Interviewer: What surface does this antibody Fv cover on its target, the HTH-type transcriptional activator RhaS?

Designer: A mostly helical patch that mixes charged and aromatic side chains. Every structure and binding effect here is a computed prediction, not a measurement.

Interviewer: The target sequence is: MSRRTFTRHFHKATGMTVVEWLVSERLRRGRELLETTSLSVETIAEKIGFHTATSFRQHFRHRHQVSPRDWRKTFGETA

The starting design is: VH: EVQLQQSGAELVRPGALVKLSCKASGFDFTSFAIHWVKQRPEQGLELIGWILAYNGRAIYDPKFQDKASITADTSSNTAYLQLSSLTSEDTAVYYCARLSGISLGYWGQGTTLTVSS VL: DIKMTQSPSSMSASLGESVTITCKASRDISKYLSWYQQKPWKSPKTLIYYASNLADGVPSRFSGSGSGQDYSLTISSLESDDTATYYCLQRNSKLATFGSGTKLELK

The two are predicted to dock like this:
């Protein structure tokens, strides 16, 4: 299967590009770490595969309309 | 356009069980919490709890832990509030709401529940 | 649990006057406070978020202030359309807590 054929089938099956899906999965993991750990936003960005914490913050705010810090404040399981 | 469309008014008898619905559209249902808020006649707003649809985690105000059950169905983008062992104290308007930043920026139209013998 | 004490519970004021509604938190809530307006038979509407930020489409005669435990909403140049009940909401913890509400009527 060619790269172009796979990408087209992936988009048809999921409604998103491979890149969009990867960002979505990284953000999902980031949400979980924000909720369940006290790791810094910088450490979380690195662990989930964002090149920079700035990029993580930008994508997270675009997706959730709130900063990672505020997500943790609102939905965190730990104190 | 963000919308939260709630189910219609309910008239039920004491001791019954009711399930209210809140259908979300115009946003990624799995990226936001849905909150449920109770307002008794001529009373203030009370948070019942909230749910994160992506993992099903629900948190309740202690006053409602034995009264309310909050669930979500990601296939239909719908949150549910189930209320059990209904009494006259449960007569209220029930709202669902979604965060915008740190505030509840989007609200459903409300569902009136009347518990009458 | 964070308790919110909102005052006054009700008030009357004249067109063009300025009024202030207060909410006091039982602990520091670090400006994680929002203000809502609710008109009869309507869902609440956000006025102010993060203590002082005006929500989109809200007239600038509404303003919020405060920090720590003490917060206020000021409505200047009251209009008849401002007849409503006003609520604060804290969200410095997993469970948000509403103030008890302030019913404002115009004379």

HC and LC mark the antibody's heavy and light chains, each numbered sequentially, and unmarked residues are the target's. What happens with HC R98M and LC Y32V?

Designer: HC R98 hydrogen-bonds to Q65, while LC Y32 hydrogen-bonds to R69 and D70 and lies against D70 and K73. The design ranks far worse, with no reliable placement on the target. Neither new side chain can replace those polar bonds, which may explain it.

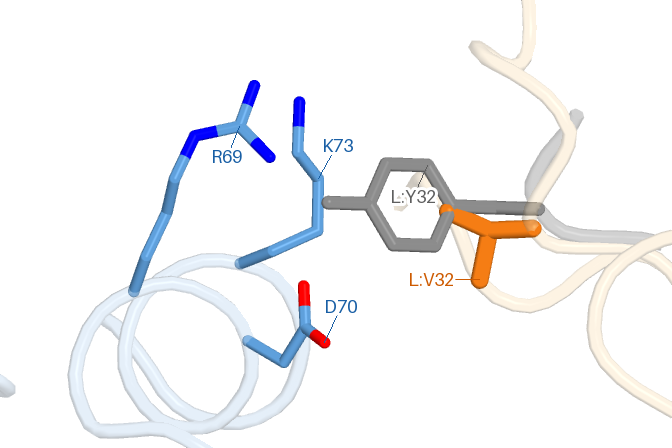
LC Y32V near R69, D70 and K73, overlaid on the parent's pose, with the old side chain gray, the new one orange and target residues blue. Dashes in these pictures mark polar contacts in a single prediction; the text follows the consensus of the predictions, so the two can differ.

Interviewer: What about HC R57N with HC L99T?

Designer: HC R57 forms salt bridges with E35 and E77 and hydrogen-bonds to the F75 backbone. HC L99 rests on the F75 side chain. The pair is predicted to impair binding, and the pose is uncertain. Losing either the positive charge or the hydrophobic bulk could be responsible.

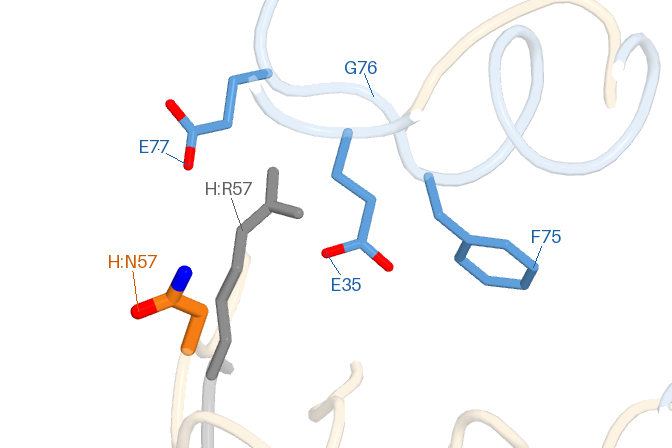
HC R57N near E35, F75, G76 and E77.

Interviewer: And HC S31E with HC F32L?

Designer: HC S31 touches R63 and makes a backbone hydrogen bond to H64, and HC F32 lies against H64 and Q65. This ranks far lower, without a dependable pose. Leucine may be a poor stand-in for the flat ring, though glutamate could contribute too.

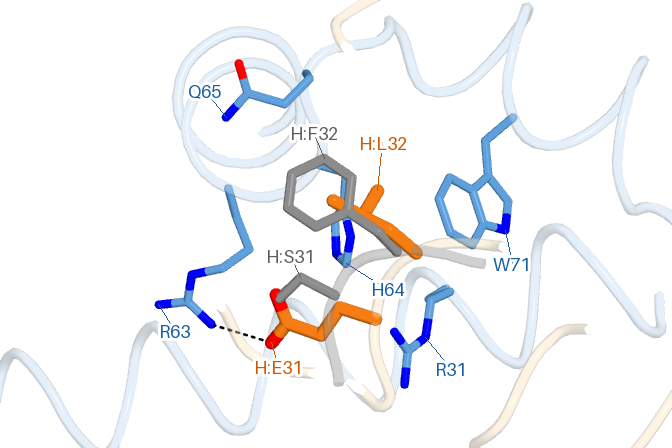
HC S31E and HC F32L near R31, R63, H64, Q65 and W71.

Interviewer: Suppose HC F32Y comes with HC N55R?

Designer: HC F32 has its contacts with H64 and Q65, while HC N55 only grazes E35. These substitutions are expected to hurt greatly. No clear binding mode emerges to show whether the added hydroxyl or the long arginine is the problem.

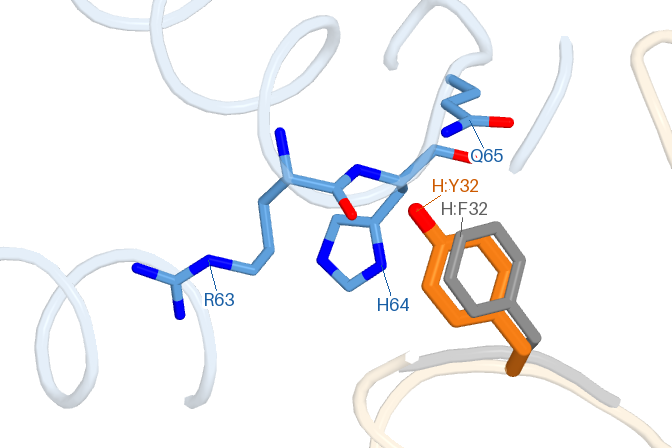
HC F32Y near R63, H64 and Q65, overlaid on the parent's pose.

Interviewer: How do LC R91G and LC N92W fare?

Designer: LC R91 leans on T74, and LC N92 hydrogen-bonds to K73. The change is computed to be strongly unfavorable, leaving the pose unresolved. Glycine removes a side chain and adds flexibility, while tryptophan puts bulk at a small polar position, so either might disturb CDR-L3.

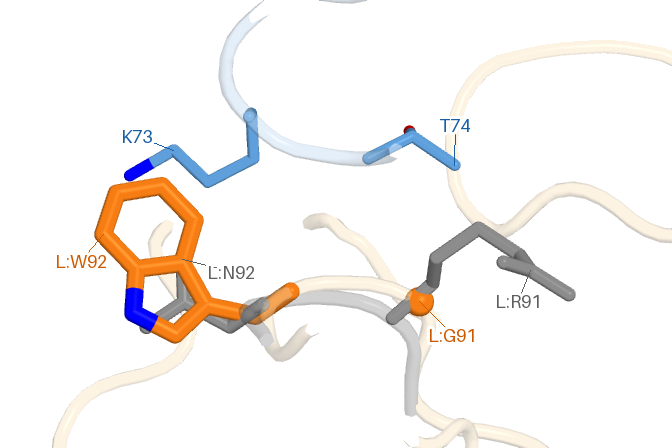
LC R91G and LC N92W near K73 and T74, overlaid on the parent's pose.

Interviewer: What of HC A33P and HC Y54V?

Designer: HC A33 touches F75. HC Y54 spreads across R28, R31 and E32 and hydrogen-bonds to E35. The design ranks much worse and cannot be placed reliably. Valine probably cannot cover that stretch of helix, and proline may strain the antibody's backbone.

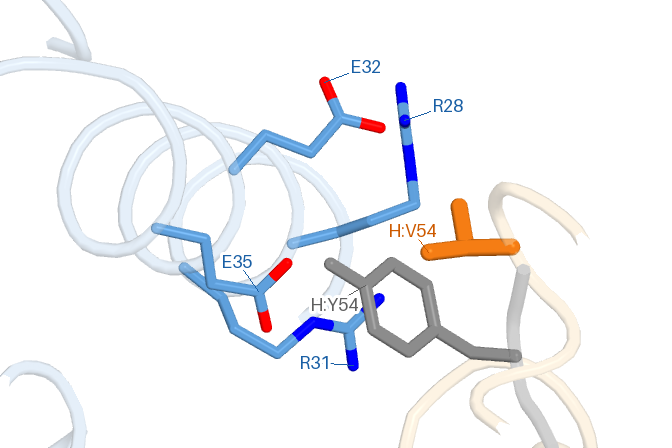
HC Y54V near R28, R31, E32 and E35.

Interviewer: Take HC T30V, HC I102F and LC R91G together.

Designer: HC T30 makes a backbone hydrogen bond to R31, HC I102 sits against D70, and LC R91 against T74. They are predicted to impair binding severely, with no trustworthy pose. LC R91G recurs, which casts suspicion on it without isolating it.

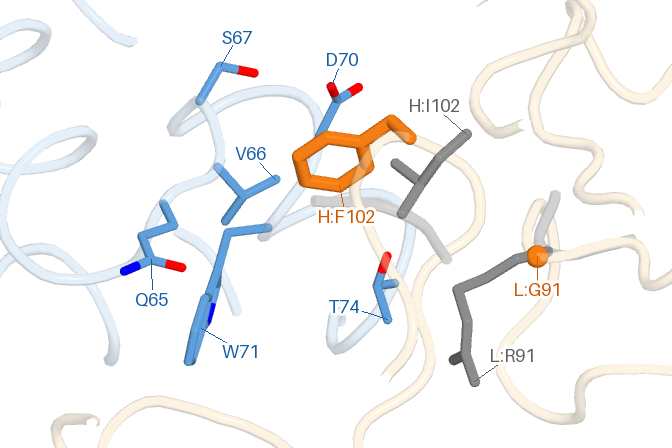
HC I102F and LC R91G near Q65, V66, S67, D70, W71 and T74, overlaid on the parent's pose.

Interviewer: And HC L99I with LC N92Q?

Designer: The original residues contact F75 and K73, respectively. The design ranks far lower, and its pose is unsettled. Both substitutions preserve the chemistry, so shape may matter: isoleucine branches nearer the backbone, and glutamine carries its amide farther out.

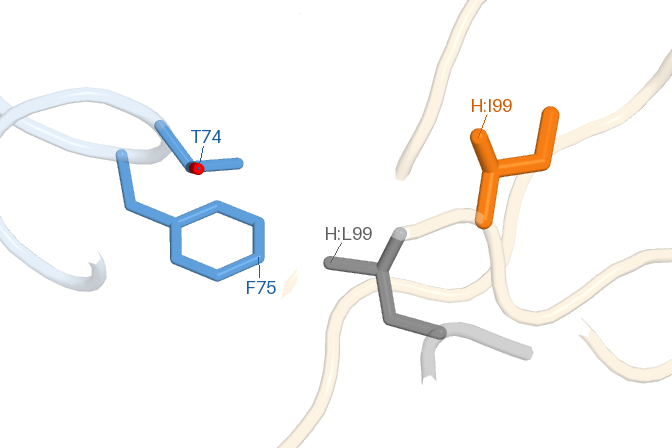
HC L99I near T74 and F75, overlaid on the parent's pose.

Interviewer: What do HC T30N and HC R57E do?

Designer: HC T30 bonds through its backbone to R31, and HC R57 pairs with E35 and E77. The result is computed to be highly unfavorable. There is no firm pose to inspect, but a glutamate facing two target glutamates would plausibly be repelled.

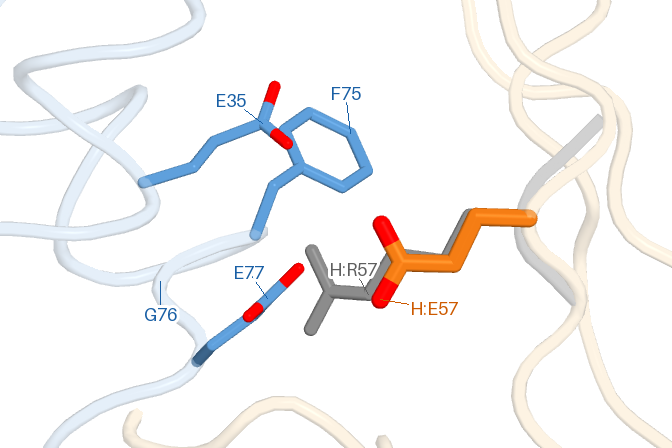
HC R57E near E35, F75, G76 and E77, overlaid on the parent's pose.

Interviewer: How about HC S31F, HC R57Y and LC Y32Q?

Designer: HC S31 meets R63 and H64, HC R57 holds its salt bridges, and LC Y32 engages R69, D70 and K73. The combination is expected to hurt badly, and the placement is doubtful. Like the other HC R57 replacements, tyrosine lacks the positive charge, though either companion substitution could also matter.

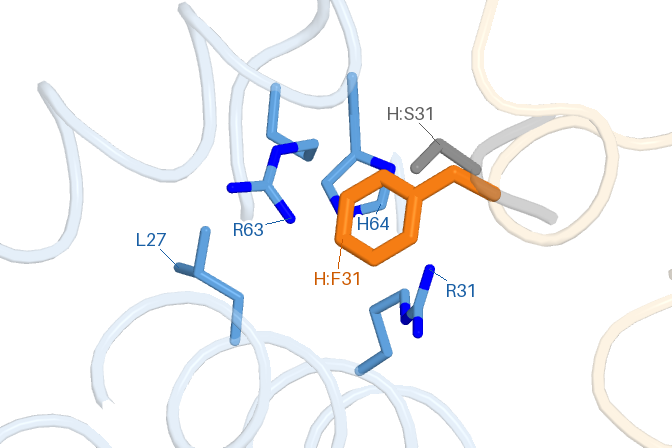
HC S31F near L27, R31, R63 and H64, overlaid on the parent's pose.

Interviewer: What happens with HC S100Q and LC S93K?

Designer: HC S100 just brushes Q65, and LC S93 just brushes K73. This design ranks better and becomes the parent sequence. HC Q100 still only skims Q65, while LC K93 skims K73 and A79. Such faint contacts do not explain the gain.

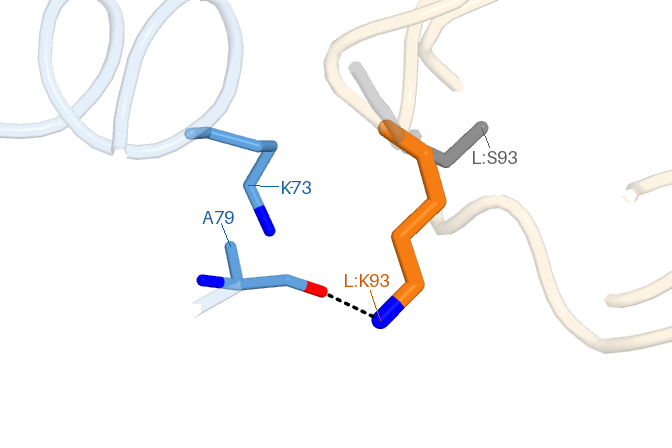
LC S93K near K73 and A79.

Interviewer: From there, what about HC F32T, HC G101M and LC N92Q?

Designer: HC F32 lies on H64 and Q65, HC G101 lightly touches Q65 and V66, and LC N92 bonds to K73. The design ranks far below the parent sequence, with no dependable pose. Threonine removes the ring, and methionine may not fit where glycine does, but their effects cannot be separated from the glutamine's.

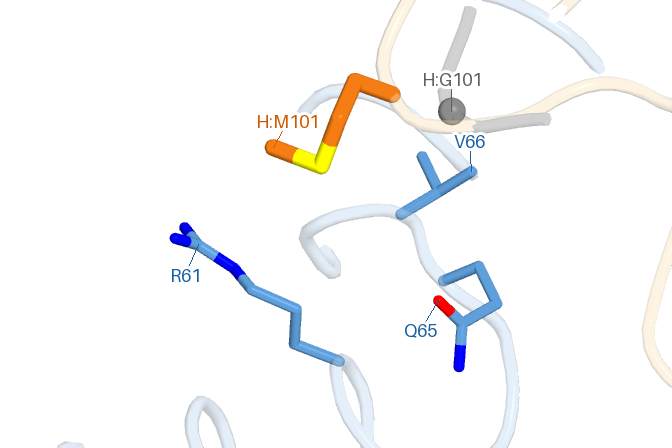
HC G101M near R61, Q65 and V66.

Interviewer: And HC S31D with LC N92H?

Designer: HC S31 has its backbone bond to H64, and LC N92 its bond to K73. The pair is predicted to improve binding greatly, and both enter the parent sequence. HC D31 keeps the backbone bond, nestles against R63 and H64, and forms salt bridges with R31 and R63. LC H92 retains a bond to K73. An acid between two arginines plausibly helps, although the histidine may deserve some or all of the credit.

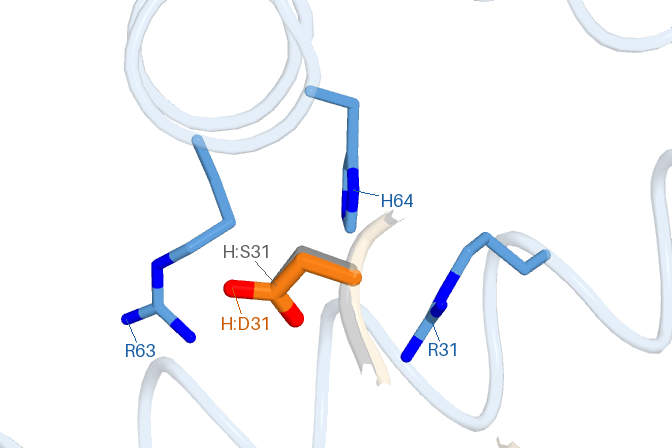
HC S31D near R31, R63 and H64.

Interviewer: What comes of HC Y54W and HC I102H?

Designer: HC Y54 covers R28, R31, E32 and E35 and bonds to E35, while HC I102 is only just in reach of V66 and D70. The design ranks lower. Tryptophan keeps the tyrosine's contacts, histidine settles against V66 and D70 and hydrogen-bonds to D70, and LC K94 gains a bond to the G76 backbone. However, HC R98 loses its bond to Q65, and LC Y32 its packing against K73. Those losses may outweigh the gains.

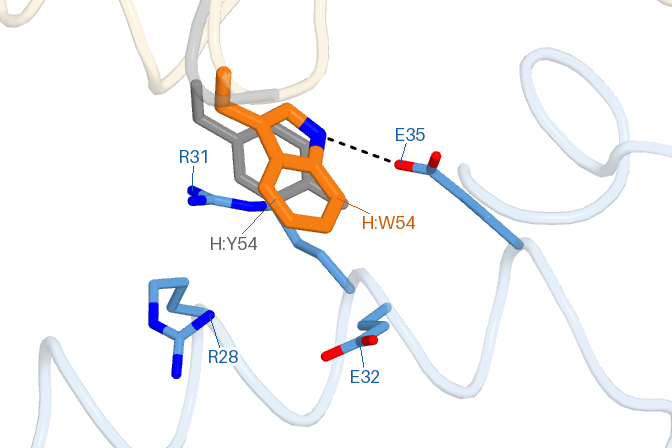
HC Y54W near R28, R31, E32 and E35.

Interviewer: How do HC D31S and HC F32Y fare?

Designer: HC D31 pairs with R31 and R63, and HC F32 rests on H64 and Q65. Together they are expected to hurt substantially, and the pose is unclear. Serine cannot form salt bridges, but HC F32Y is also suspect, having appeared in an earlier low-ranking design.

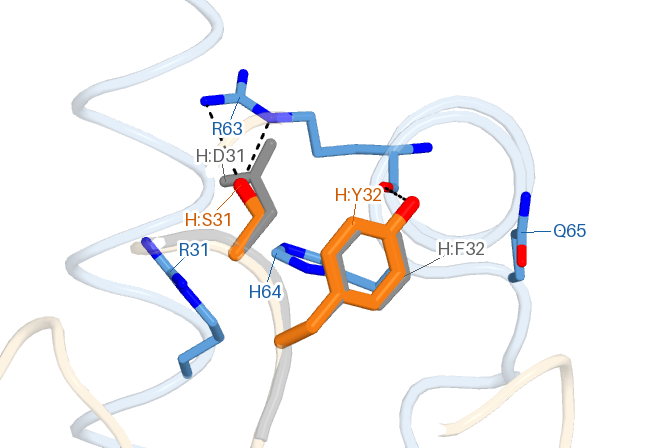
HC D31S and HC F32Y near R31, R63, H64 and Q65.

Interviewer: What about HC D31S with HC A53P and HC L99M?

Designer: HC D31 has those salt bridges, HC A53 has no persistent target contact, and HC L99 touches F75. This ranks higher, and all three pass into the parent sequence. HC S31 keeps only the backbone bond to H64, and HC P53 still makes no lasting contact. HC M99 reaches V66 and W71 as well as F75. LC H92 gains a backbone bond to K73, while LC Y32 stops packing against D70.

Flexible, unbranched methionine may fill this hydrophobic patch better than leucine, isoleucine or threonine, and proline may steady CDR-H2, though neither is isolated. The salt bridges look dispensable here, which points toward HC F32Y as the previous design's problem.

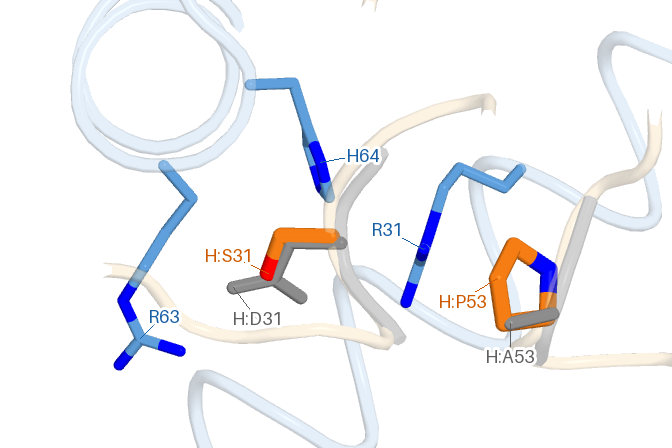
HC D31S and HC A53P near R31, R63 and H64.

Interviewer: And HC F32Y, HC N55R and LC K93S?

Designer: HC F32 contacts H64 and Q65, HC N55 now hydrogen-bonds to E35, and LC K93 grazes K73, T74 and A79. The design ranks far worse, with no reliable pose. Every design containing HC F32Y shares that outcome, suggesting that the hydroxyl is poorly accommodated, though it never appears alone.

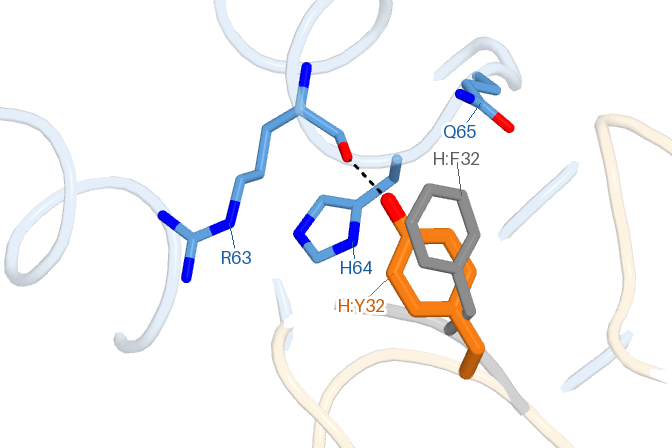
HC F32Y near R63, H64 and Q65.

Interviewer: Which design ranks highest overall?

Designer: The one carrying HC A53P, HC L99M, HC S100Q, LC N92H and LC S93K, with serine restored at HC position 31. It ranks far better than the start, and its interface is predicted with confidence.

Its sequence is: VH: EVQLQQSGAELVRPGALVKLSCKASGFDFTSFAIHWVKQRPEQGLELIGWILPYNGRAIYDPKFQDKASITADTSSNTAYLQLSSLTSEDTAVYYCARMQGISLGYWGQGTTLTVSS VL: DIKMTQSPSSMSASLGESVTITCKASRDISKYLSWYQQKPWKSPKTLIYYASNLADGVPSRFSGSGSGQDYSLTISSLESDDTATYYCLQRHKKLATFGSGTKLELK

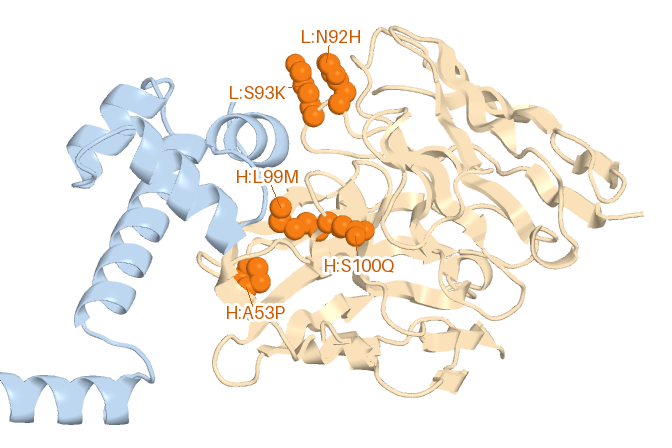
The final complex, with the target pale blue, the binder pale orange and side chains that differ from the start as orange spheres.

Interviewer: So what does this target want from a binder?

Designer: The predictions favor hydrophobic cover for F75, supplied by HC A33, HC W50, HC L52 and HC M99, with the flexible methionine extending to V66 and W71. Around E35 they favor hydrogen-bonding partners and a positive charge: the ring of HC Y54 along the helix, the amide of HC N55, and the salt bridge from HC R57.

At H64 and Q65, they favor the plain aromatic ring of HC F32, a small residue bonding through its backbone at HC position 31, and the hydrogen bond from HC R98. Along D70, K73 and T74, they favor packing by HC I102, LC Y32 and LC R91, with LC H92 bonding to K73.

They disfavor replacing HC F32, even with tyrosine, removing the charge of HC R57, shrinking HC Y54, LC Y32 or LC R91, and branching close to the backbone at HC position 99. Because every substitution comes with others, each of these preferences remains an inference.